Fitting a nanobody to the helical face of an HRDC domain

A binder to this bacterial HRDC domain-containing protein faced a mixed surface, where exposed leucines lay among arginines, aspartates and a glutamine. Covering a leucine releases ordered water, which is favorable, but covering a polar group costs energy unless the binder replaces its lost hydrogen bonds. The problem was to manage both on one small patch.

Target sequence: MLSGTGSSGHAPKASSRASAPEAVLDAAALALFERLRAHRMQVASREGVPPYVVASDRSLRDLALLRPRNRDQLLLAHGIGPAKADKYGAGLLEVIAAAG

Starting nanobody: QVQLQESGGGLVQAGGSLRLSCAASGRTELIIVVGWFRQAPGKEREFVAAIWARIPSTKYVDSVKGRFTISRDNSKNTVYLEMNSLKPEDTAVYYCGAYARSGDPRDPGGRKFYWGQGTQVTVSS

A model of the two together, with the target as the first chain:
Amino acid sequence: MLSGTGSSGHAPKASSRASAPEAVLDAAALALFERLRAHRMQVASREGVPPYVVASDRSLRDLALLRPRNRDQLLLAHGIGPAKADKYGAGLLEVIAAAG
Amino acid sequence: QVQLQESGGGLVQAGGSLRLSCAASGRTELIIVVGWFRQAPGKEREFVAAIWARIPSTKYVDSVKGRFTISRDNSKNTVYLEMNSLKPEDTAVYYCGAYARSGDPRDPGGRKFYWGQGTQVTVSS
């Protein structure tokens, strides 16, 4: 059963508030972003936390564009600090490496 | 390819200020993001700040927020780190690094990372 009815269109457009900077993703980067979001869901479910605790969508978009291969490169992405890199970084790097 | 050269390091008293520069040359249009990192003796290298080349996005490690400012001048292909209210624990070799596309159209997903040579910052108490 698909849940995408028109009545669900009441969600606010908070993420479209003009001031947030974002990189534009090409098709390959968008595919990687989707894989990273799936990985995030698995980690969040396993740890019993909301997905944004693992990594924000902004962080995952940066990772899809940068395609980091190590910890120093992970730290270039928005929202990825030392603690998050140490805790979640290995899994994120594995997804990125598998994509290409 | 991309080459990076840092400058602006030196010896300064606690509470003082320094401005580091990271001048990029070569295929600078390939640069996605420039970061500053630092390494103190006997410690692992740590991230300090980053700035994206084409969007107004910056990032700082918590220990430098409010004291350090990263900026860029694209006409000079130079990224700056303005360091104010310096503390002895800021003493380190500071490196800039640039993360860039490979520039090979047959490998549009390729990435390369370039390091500068490092510049010493020493903050005396």

All structures and binding outcomes here were predicted from modelled interfaces, and none was measured. Residues are numbered sequentially along each chain, not by an antibody scheme. Every replacement was made in the nanobody, on the best design so far, called the template.

At the start, the binder's CDR1 and CDR2 residues I32, V33 and W52 lay against target L65, L66 and L76. Framework F37 and F47 covered target L76 and L75, and framework R45 formed a salt bridge with target D72. CDR3 reached across target L66, R67 and Q73.

The first mutant was F113→V, at a CDR3 phenylalanine that rested on target Q73. It was predicted to be a large setback. The model could no longer place the binder reliably. Valine is short and branches next to the backbone, so it probably could not fill the space the ring had occupied.

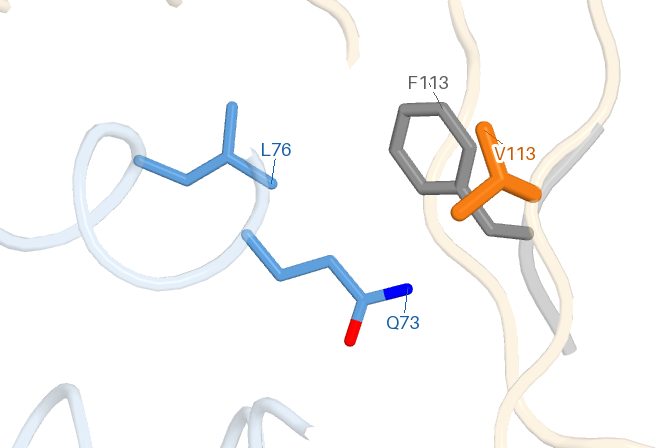
F113→V near target Q73 and L76, with the old side chain in gray, the new one in orange and target residues in blue. Dashes in these pictures mark polar contacts in a single prediction; a bond that most other predictions lack is treated as absent in the text.

Next came G109→N, at a CDR3 glycine whose backbone hydrogen-bonded to target R67. The predicted hold on the target became tighter, and this mutant became the template. The asparagine lay against R67 in place of that bond. A small neutral side chain may have added contact without bringing another positive charge to the arginine.

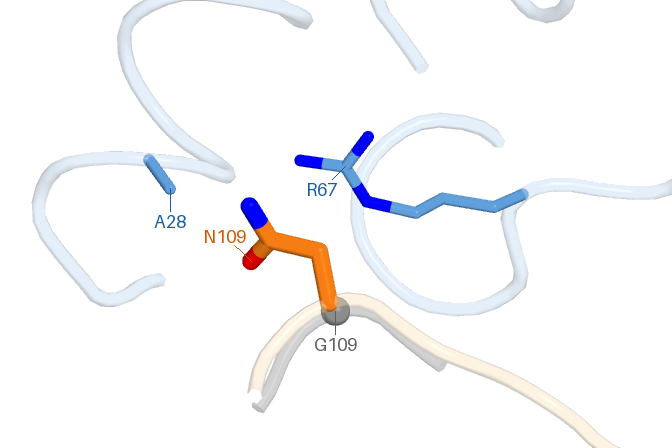
G109→N with target A28 and R67.

In S57→I/F113→L, the CDR2 serine had hydrogen-bonded to target R58, and the phenylalanine had rested on target Q73. Computed binding was on par with the template's, so neither replacement was kept. The pose shifted: I57 met target P21, L113 stayed on Q73, and binder I32, P56 and R111 lost contacts with target L65, P21 and L66, respectively. Leucine reaches farther than valine and may have stood in better for the ring, although the paired change left that uncertain.

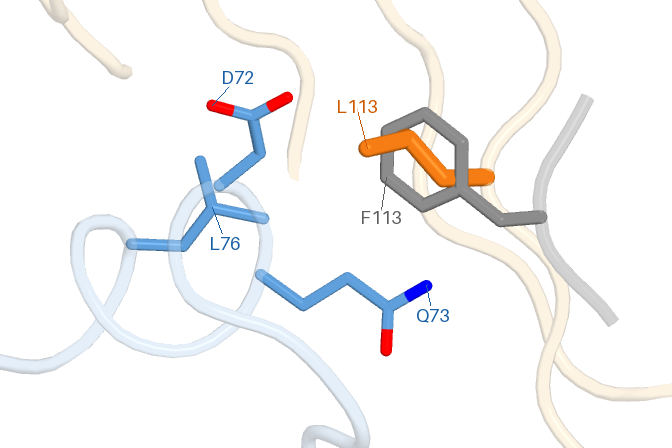
F113→L with target D72, Q73 and L76.

S57→W put a large ring in place of the same serine and its bond to target R58. This mutant was expected to bind far less tightly than the template. Tryptophan lay against R58, but the hydrogen bond was gone, as were the contacts of binder I32 with target L65 and binder P56 with target P21. The rigid indole probably crowded its surroundings.

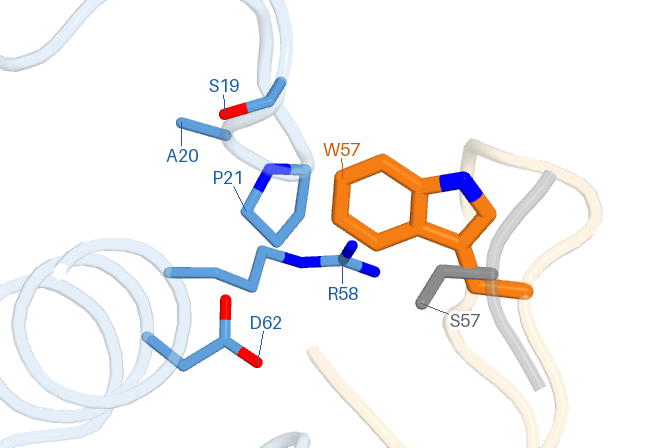
S57→W with target P21, R58 and D62.

S57→R exchanged that hydroxyl, the partner of target R58, for a positive charge. Predicted affinity held, and the template stayed. R57 formed a salt bridge with target D62 but sat close to the like charge of R58, and binder I32 lost target L65. Attraction and repulsion may have cancelled. The serine's bond thus seemed replaceable, provided the newcomer fitted.

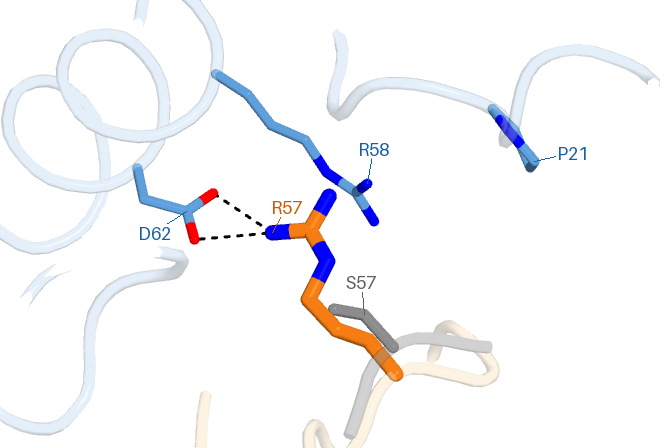
S57→R with target P21, R58 and D62.

R111→W replaced a CDR3 arginine that hydrogen-bonded to the backbone of target L65 and lay along target L66 and R67, close to the latter's positive charge. The prediction was a large setback. No dependable binding arrangement emerged. Removing a repulsion was apparently not enough when a broad, rigid ring replaced a slender chain.

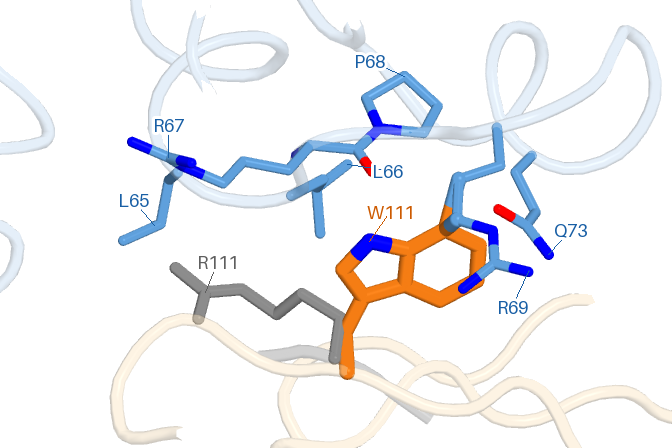
R111→W with target L65, L66 and R67.

Y99→F/R111→L changed that arginine, with its contacts to target L65, L66 and R67, together with a CDR3 tyrosine. The tyrosine had hydrogen-bonded to the backbone of target L66 and R67 and lay against both, as well as Q73 and L76. The modelled grip became far tighter, and the double mutant became the template.

Those hydrogen bonds disappeared. F99 sat among target L66, P68, Q73 and L76, and L111 rested on L66. Binder V33, F47 and W115 gained contacts with target L66, L76 and D72, respectively, while binder I32 left L65 and L66 and binder P56 left P21. A more nonpolar cover for the leucines and relief of the repulsion with R67 were both plausible causes, but neither replacement could be credited alone.

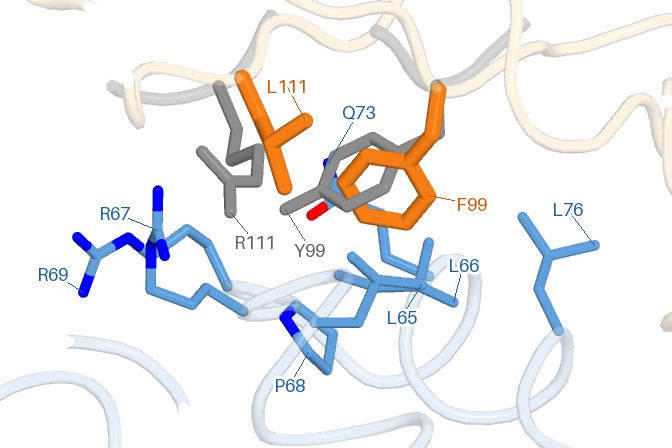
Y99→F/R111→L with target L65, L66, R67, P68, Q73 and L76.

F99→L/F113→R removed two neighboring rings, the first touching target L66, P68, Q73 and L76, the second now touching Q73 and L76. Predicted binding was far weaker than the template's. The binder had no well-defined position on the target. Reduced nonpolar bulk, a charge beside L76, or both could have been responsible.

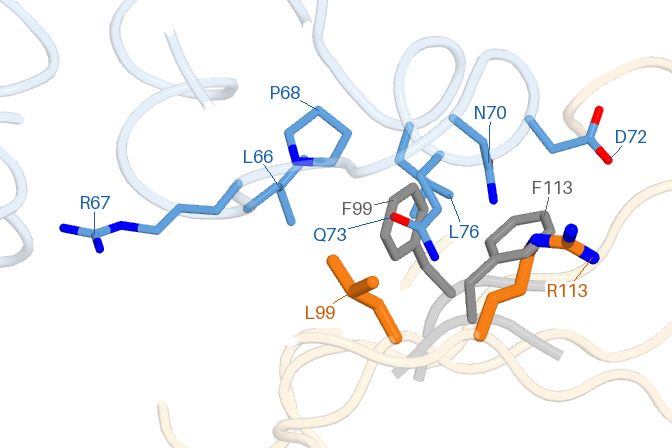
F99→L/F113→R with target L66, P68, Q73 and L76.

F99→E put a carboxylate where the ring met target L66, P68, Q73 and L76. This mutant was expected to bind less tightly than the template. Of those partners, glutamate kept only L66, though binder P56 regained target P21 and binder L111 reached target R67. A charge among leucines probably paid for shedding water without finding a salt bridge in return.

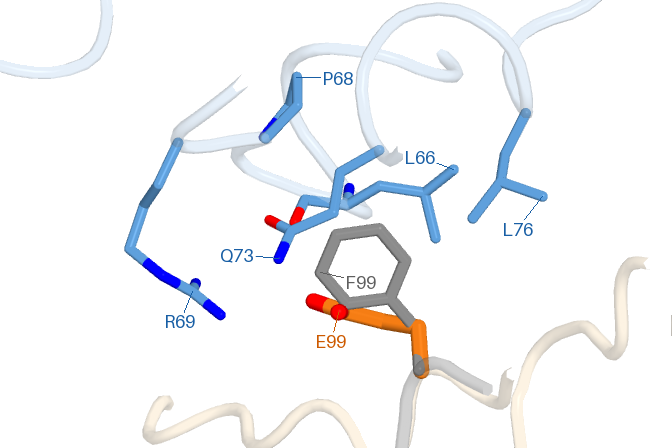
F99→E with target L66, P68, Q73 and L76.

L111→M altered the leucine resting on target L66. Predicted affinity rose, and the mutant became the template. Methionine touched both L65 and L66 of the target, and binder I32 recovered its contact with L66. A long, unbranched, uncharged chain seemed to suit this spot, offering more reach than leucine without arginine's charge or tryptophan's bulk.

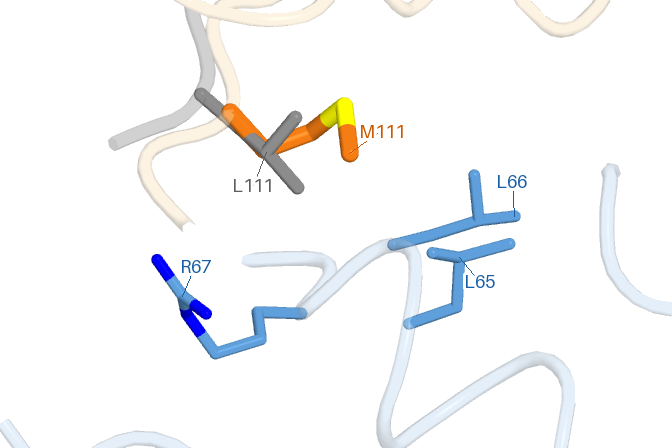
L111→M with target L65, L66 and R67.

W52→F shrank the CDR2 ring that covered target D62, L65 and L66. The model judged it a large setback. Phenylalanine only grazed target D62 and L76, and binder M111 lost L65. Although both residues are aromatic, the full width of the indole appeared necessary to cover the leucine pair.

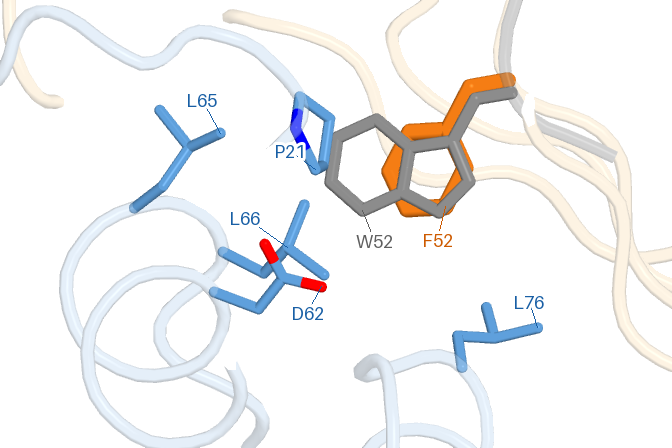
W52→F with target D62, L65, L66 and L76.

V33→I/F99→H changed a CDR1 valine on target L66 and L76 and the ring on target L66, P68, Q73 and L76. The computed hold was neither tighter nor looser, and the template stayed. I33 kept the valine's partners, while H99 gave up P68 but hydrogen-bonded to the backbone of L66. Binder K59 gained target A77, and binder N109 and M111 gained target R67. However, N109 lost a hydrogen bond it had by then formed with target D26, M111 lost target L65, and binder F113 lost target L76. Gains and losses may have balanced, with neither replacement's share known.

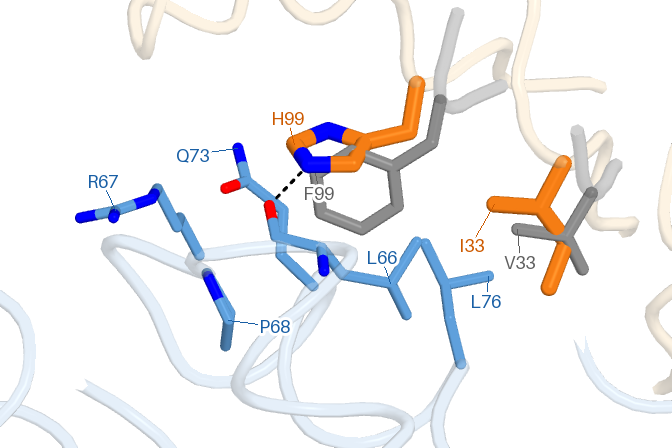
V33→I/F99→H with target L66, P68, Q73 and L76.

G35→R/N109→K replaced a glycine that only brushed target L76 and the asparagine bonded to target D26. Binding was predicted to be far weaker than the template's. The model settled on no trustworthy complex. Arginine may have found no room near L76, or lysine may have been repelled by target R67 despite the nearby aspartate. This mutant could not distinguish the two.

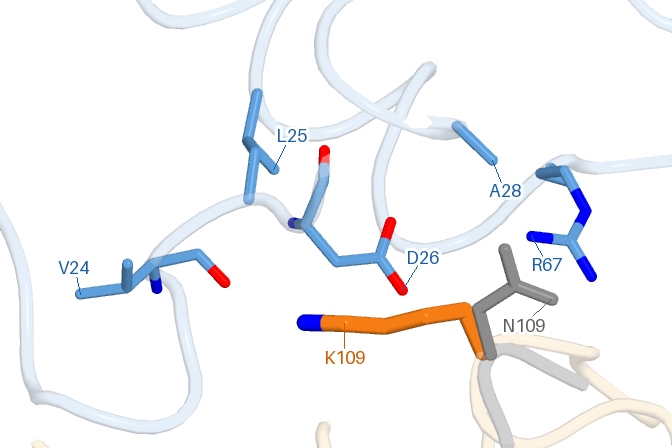
N109→K, laid onto the template's pose, with target D26 and R67.

R101→G removed a CDR3 side chain that had only glancing contact with target E22 and L65. The mutant was expected to bind about as well as the template and was not kept. Glycine made no lasting contact, while binder W52 and S57 picked up target H78, the serine through a hydrogen bond. The arginine had probably contributed little.

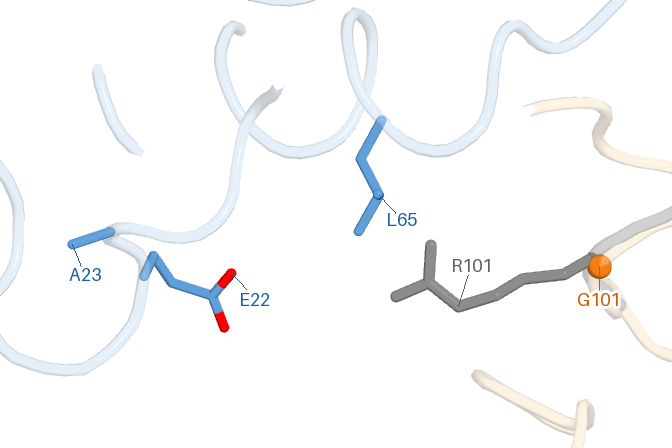
R101→G with target E22 and L65.

R54→Y replaced a CDR2 arginine lying against target E22. Modelled affinity held, so the template again stayed. Tyrosine found no steady partner, and binder I32 lost target L66. The arginine's contact had not been a salt bridge and was presumably of little value.

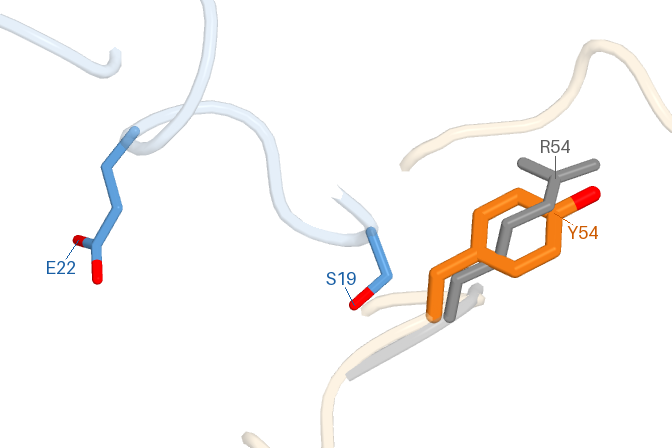
R54→Y with target S19 and E22.

F99→M put a flexible chain in place of the ring on target L66, P68, Q73 and L76. It was predicted to be a wash and was not kept. Methionine retained all but P68, while binder F47, N109 and M111 lost target L76, D26 and L65, respectively. Uncharged bulk that reached L66, Q73 and L76 therefore seemed sufficient, even without a ring.

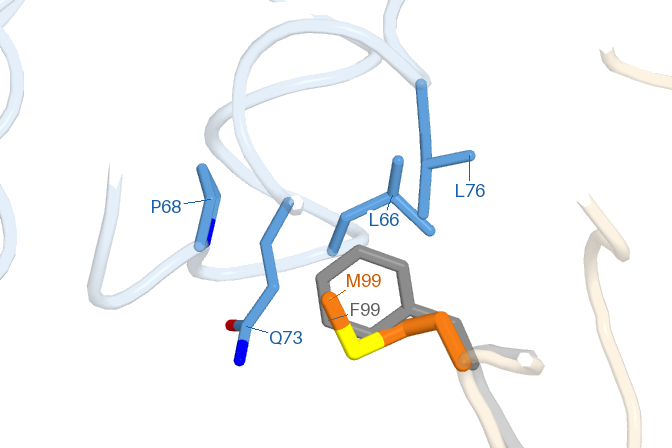
F99→M with target L66, P68, Q73 and L76.

The best design overall carried Y99→F/G109→N/R111→M. It was predicted to bind far better than the starting nanobody, with a confidently modelled interface.

Final nanobody: QVQLQESGGGLVQAGGSLRLSCAASGRTELIIVVGWFRQAPGKEREFVAAIWARIPSTKYVDSVKGRFTISRDNSKNTVYLEMNSLKPEDTAVYYCGAFARSGDPRDPNGMKFYWGQGTQVTVSS

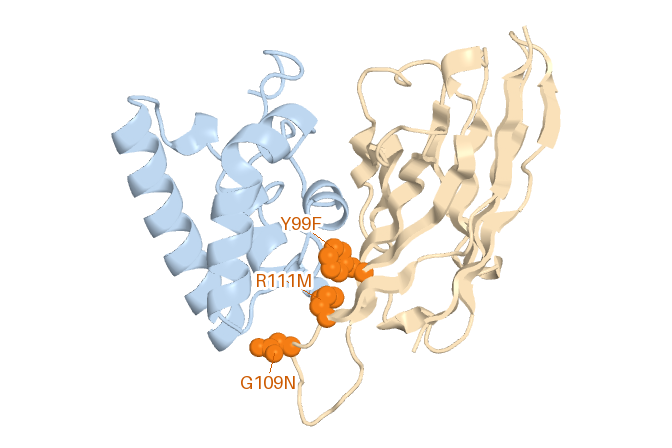
The whole final complex, with the target in pale blue, the binder in pale orange and the side chains that differ from the start as orange spheres.

The predictions favored a close-fitting nonpolar cover over target L65, L66 and L76. In the binder, that meant tryptophan at 52, flexible methionine at 111, and a sizeable uncharged residue at 99, where phenylalanine and methionine performed alike. Position 113 was well served by phenylalanine, with leucine tolerated in one double mutant. At the polar rim, asparagine at 109 was favored beside target D26 and R67. Binder F37, F47, the R45 salt bridge and the K59 bonds to the target backbone persisted but were never tested, while positions 54 and 101 appeared to matter little.

The predictions argued against shrinking 52 to phenylalanine or 113 to valine, putting tryptophan at 57 or 111, and placing a negative charge at 99. Positive charges at 35, 109 and 113 were also suspect, though each was seen only alongside another replacement.